The starting design is an 87-residue helical minibinder, and its target is a NusG-like N-terminal domain-containing protein from Bacteroidota.

Target sequence: MSKSDSRYWTAFYTKPRNEKKVAERLSEQGFDIYCPTRTVIKQWSDRKKKVKEPVFNSYIFANVDELERQEILRDQGVASSVFWLKKPVVIRSYEIEAIREFLEDYPEAKAENINLKYGQELEISDGPLRGERGELIKRKGNRVILNILSLNYSLQAEISVLKVQEI

Starting binder sequence: QESIEERARRIAENAYDQMNGSLILAFLVVANRLAEEFDVDMEDLFEAFFAADSRAGEAEEALGPLSEEAIFERVFQGLLEKVERYQ

All structures and binding effects described here are computed, not measured.

The binder sits on the target mainly through helices 2 and 3. On helix 2, Leu25, Leu28 and Val29 cover a hydrophobic patch that includes target Phe56, Tyr59 and Phe61. Binder Leu23, Ile24, Phe49, Asp53 and Ile71 gather around target Trp84, while the end of helix 1 rests on target Phe102. Hydrogen bonds join binder Ser22 to target Glu95, binder Asn32 to the backbone of target Asn57, and binder Asp53 to the backbone of target Leu85. Binder Glu61 forms a salt bridge with target Lys86.

## Trial 1: I71Y

The I71Y variant is predicted to bind far worse than the starting design. Ile71, on helix 4, lies against target Trp84 and Leu85, and with tyrosine there the binder cannot be placed reliably. The larger, more polar ring probably does not fit this hydrophobic space, and Ile71 stays.

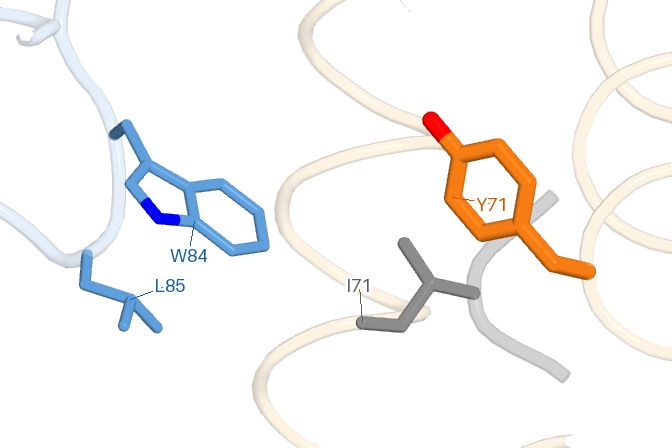
I71Y beside target Trp84 and Leu85, with the old side chain in gray, the new one in orange and target residues in blue. Dashes in these pictures mark polar contacts in a single prediction; some don't hold up in repeat predictions, and the text doesn't count them.

## Trial 2: L23F

Calculations indicate that L23F strongly disfavors complex formation relative to the starting design. Leu23, on helix 2, touches target Trp84, whereas the variant has no dependable binding geometry. Both side chains are hydrophobic, so size or shape is the likely problem. Leu23 is kept.

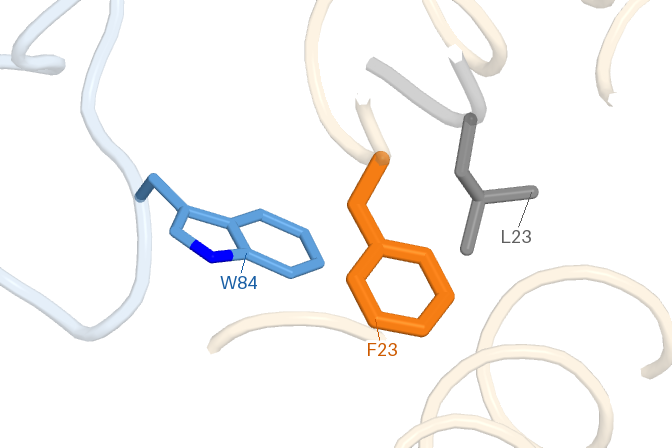
L23F beside target Trp84.

## Trial 3: G57Q

G57Q is predicted to underperform the starting design and is dropped. Gly57, on helix 3, only grazes target Leu85 and Lys86. Glutamine may crowd that target loop, but the modelled complex is too uncertain to show a cause.

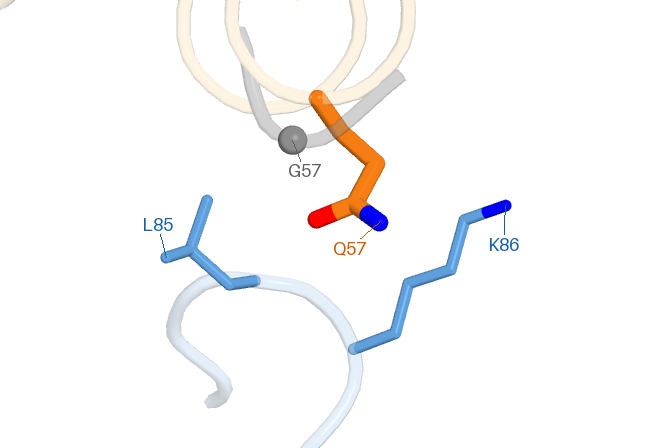
G57Q with target Leu85 and Lys86.

## Trial 4: D53S

The D53S variant is expected to bind better than the starting design. Like aspartate, serine at this helix 3 position touches target Trp84 and hydrogen-bonds to the Leu85 backbone, although it no longer packs against Leu85. Elsewhere, binder Glu58 reaches target Lys86, binder Val75 reaches target Trp84, and binder Met19 shifts from target Phe102 to Phe56.

Serine plausibly helps by keeping the hydrogen bond without placing a charge among hydrophobic residues. D53S is carried forward as the best design so far.

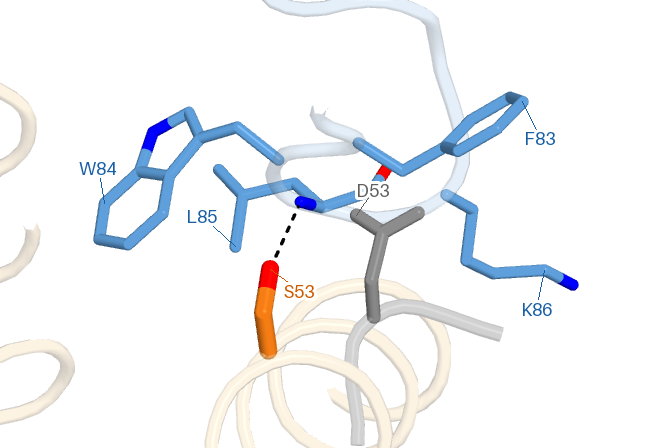
D53S with target Phe83, Trp84, Leu85 and Lys86.

## Trial 5: N32Y

In the calculations, N32Y disfavors binding compared with the D53S design. Tyrosine at this helix 2 position still touches target Asn57 but loses asparagine's hydrogen bond to its backbone. Contact alone apparently cannot replace that bond, and Asn32 stays.

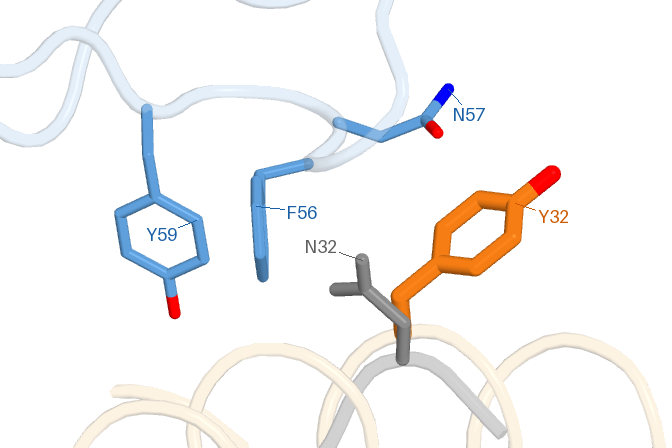
N32Y with target Phe56, Asn57 and Tyr59.

## Trial 6: L28M

L28M roughly matches the best design so far in predicted binding. From the middle of helix 2, methionine meets the same target rings as leucine: Phe56, Tyr59 and Phe61. Binder Asn32 loses its packing against target Asn57. The aromatic patch seems to accept another hydrophobic side chain of similar size, but with no gain, Leu28 remains.

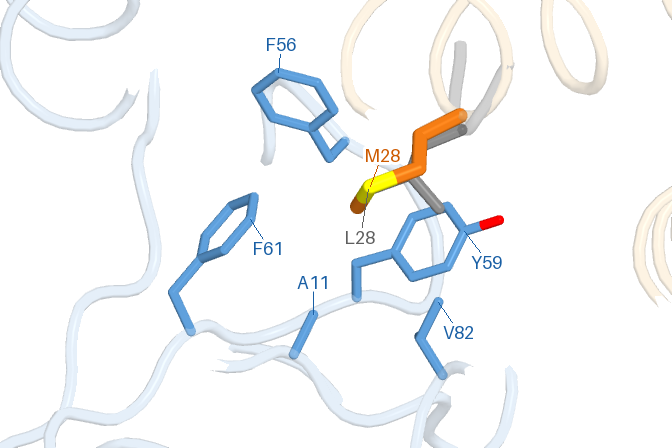
L28M among target Ala11, Phe56, Tyr59, Phe61 and Val82.

## Trial 7: L28D

The L28D variant is predicted to bind far worse than the best design so far and is discarded. Leucine nestles against target Phe56, Tyr59 and Phe61, but aspartate yields no trustworthy complex. Burying a carboxylate among these rings would probably cost both its hydration and leucine's hydrophobic packing.

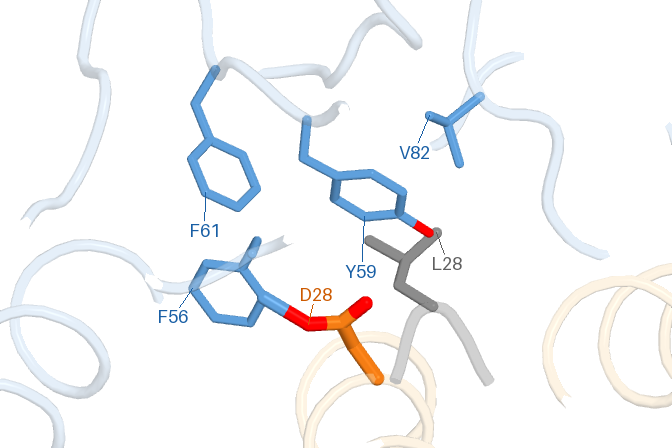
L28D among target Phe56, Tyr59, Phe61 and Val82.

## Trial 8: S22R

Modelling indicates that S22R disfavors the complex relative to the best design so far. Ser22, in the loop before helix 2, hydrogen-bonds to target Glu95. Arginine touches that glutamate but forms neither a hydrogen bond nor a salt bridge, and binder Met19 loses contact with target Phe56. A well-placed hydroxyl appears to be worth more here than an opposite charge, and Ser22 is kept.

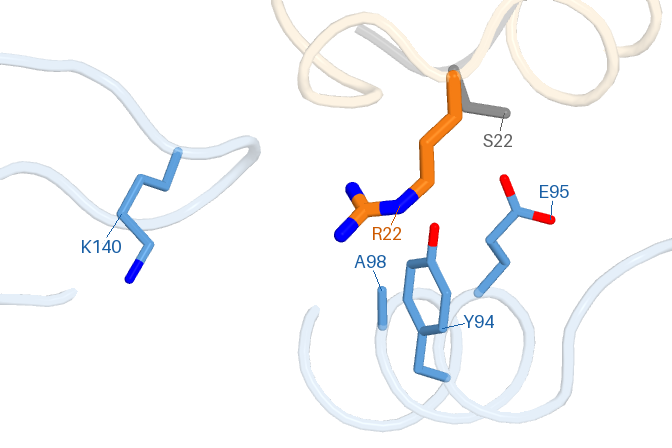
S22R with target Tyr94, Glu95, Ala98 and Lys140.

## Trial 9: S53F

S53F falls far short of the best design so far in predicted binding and is set aside. Ser53 fits against target Trp84 and bonds to the Leu85 backbone, while the variant finds no convincing position on the target. Phenylalanine's side chain cannot make that bond and is probably too bulky for the space.

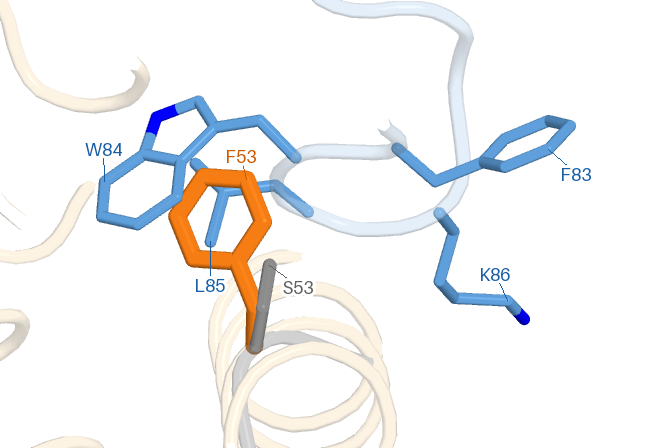
S53F laid onto the earlier design's pose, with target Phe83, Trp84, Leu85 and Lys86.

## Trial 10: L28S

The L28S variant is expected to bind worse than the best design so far. Serine still touches target Phe56 and Tyr59 and adds a hydrogen bond to Tyr59, but it no longer reaches Phe61. Binder Asn32 also loses its bond to the target Asn57 backbone, while binder Met19 regains target Phe102. The new contacts seem not to repay the losses, and Leu28 stays.

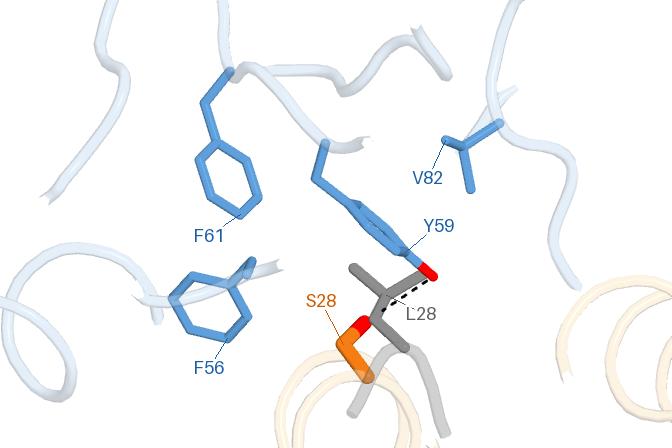
L28S among target Phe56, Tyr59, Phe61 and Val82.

## Trial 11: S53A

Calculations indicate that S53A strongly disfavors binding compared with the best design so far. Alanine keeps the contact with target Trp84 but loses the hydrogen bond to the Leu85 backbone, and a new bond between binder Asn32 and target Asn57 does not compensate. Since alanine removes only the hydroxyl, this position appears to need hydrogen bonding as well as small size. Ser53 is retained.

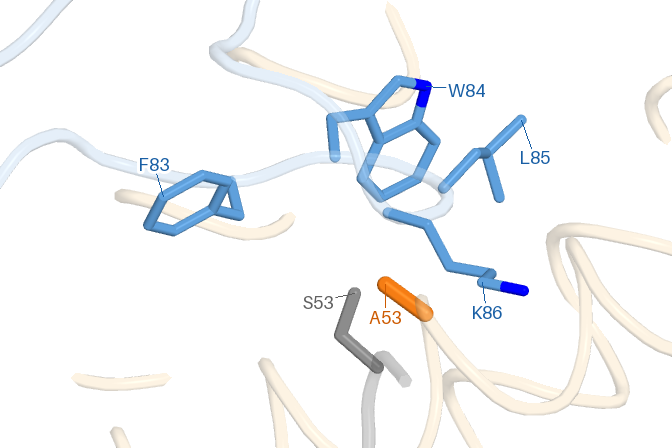
S53A with target Phe83, Trp84, Leu85 and Lys86.

## Trial 12: F50Q

F50Q is predicted to outperform the best design so far by a wide margin. Phe50, on helix 3, rests on target Val82. Glutamine instead lies against target Phe83 and hydrogen-bonds to its backbone, while binder Met19 loses contact with target Phe56.

This target strand seems to offer a backbone group that an amide can satisfy and a phenyl ring cannot. F50Q/D53S becomes the best design so far.

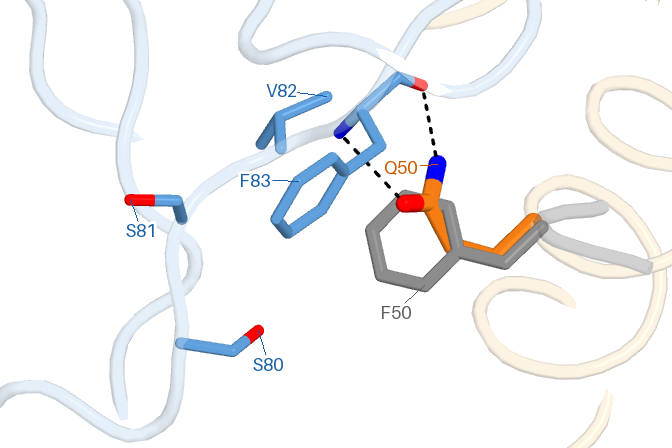
F50Q along target Ser80, Ser81, Val82 and Phe83.

## Trial 13: A31Q

The A31Q variant is predicted to bind better than F50Q/D53S. Ala31, on helix 2, scarcely reaches target Tyr59, whereas glutamine lies against it and forms a hydrogen bond. Binder Met19 regains target Phe56, binder Phe46 moves from target Val82 to Ser80, and binder Phe27 loses contact with target Trp84.

The gain probably comes from a polar side chain long enough to engage the tyrosine. A31Q/F50Q/D53S is carried forward.

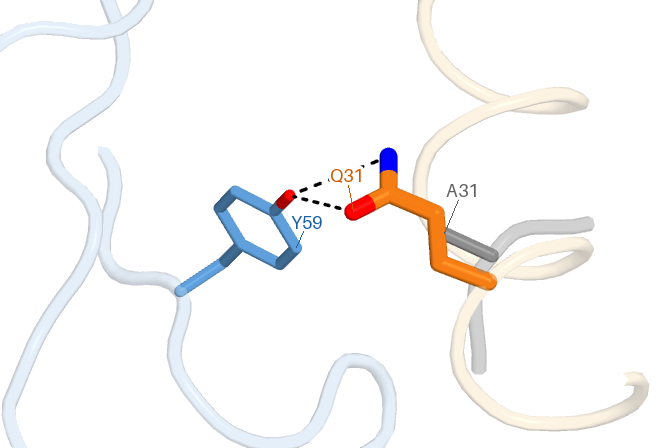
A31Q beside target Tyr59.

## Trial 14: N32Q

In the calculations, N32Q is about neutral relative to the best design so far. Glutamine preserves the packing and backbone bond at target Asn57 and adds a bond to the Val55 backbone. However, binder Gln18 and Met19 lose contact with target Phe102, which may offset the addition. Asn32 remains.

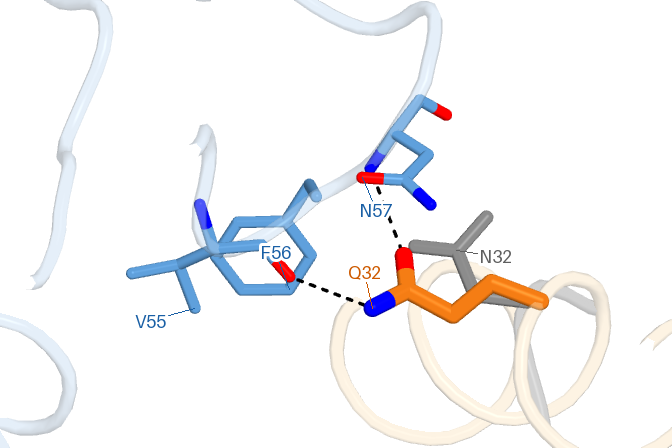
N32Q with target Val55, Phe56 and Asn57.

## Trial 15: E60M

E60M is computed to be about level with the best design so far and is not adopted. Glu60, on helix 3, only brushes target Leu85, while methionine settles against it. The contacts do not explain why this added packing brings no benefit.

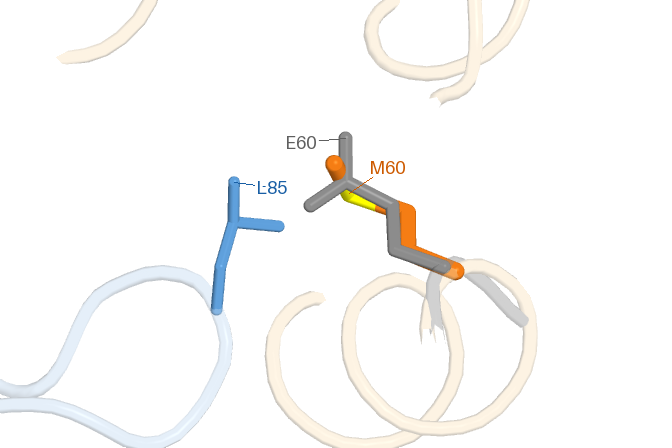
E60M beside target Leu85.

## Trial 16: S54E

The S54E variant is expected to bind about as well as the best design so far. Ser54, on helix 3, hardly meets target Lys86, and glutamate lies against it without forming a salt bridge. Binder Glu61 also gains packing there. Because that lysine already pairs with Glu61, another acid may have little to add. Ser54 stays.

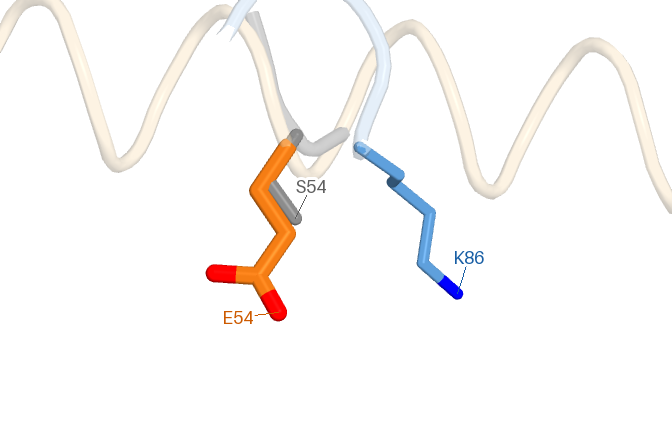
S54E beside target Lys86.

## What the target wants from a binder

The best design overall is A31Q/F50Q/D53S. It has a confidently modelled interface and is predicted to bind far better than the start.

Final binder sequence: QESIEERARRIAENAYDQMNGSLILAFLVVQNRLAEEFDVDMEDLFEAFQAASSRAGEAEEALGPLSEEAIFERVFQGLLEKVERYQ

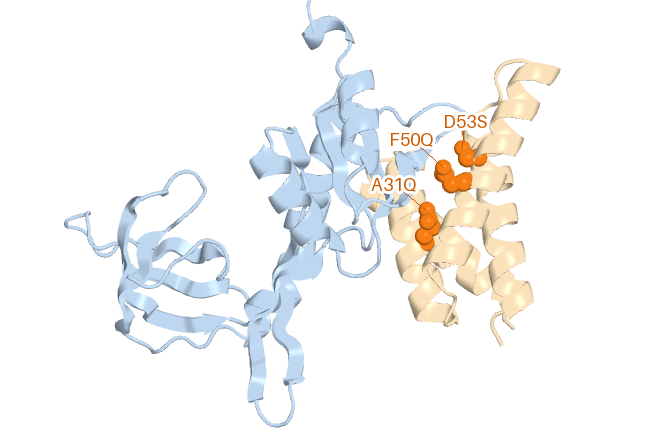
The whole final complex, with the target in pale blue, the binder in pale orange and side chains that differ from the start as orange spheres.

The predictions favor medium-sized hydrophobic side chains against the target's aromatic residues. Binder position 28 suits leucine or methionine against target Phe56, Tyr59 and Phe61, while binder Leu23 and Ile71 suit the space around target Trp84.

Around this packing, they favor neutral polar side chains of suitable length, often bonded to the target's backbone. Binder Ser53 bonds to the backbone of target Leu85, Gln50 to that of Phe83, and asparagine or glutamine at position 32 to that of Asn57. Binder Gln31 engages target Tyr59, and binder Ser22 engages target Glu95. Extra contact from glutamate at binder position 54 or methionine at 60 makes little predicted difference.

On the binder, the predictions argue against aromatic rings at positions 23, 32, 50, 53 and 71, charged or small polar residues at 28, glutamine in place of Gly57, and mutations that give up the hydrogen bond at 22, 32 or, above all, 53.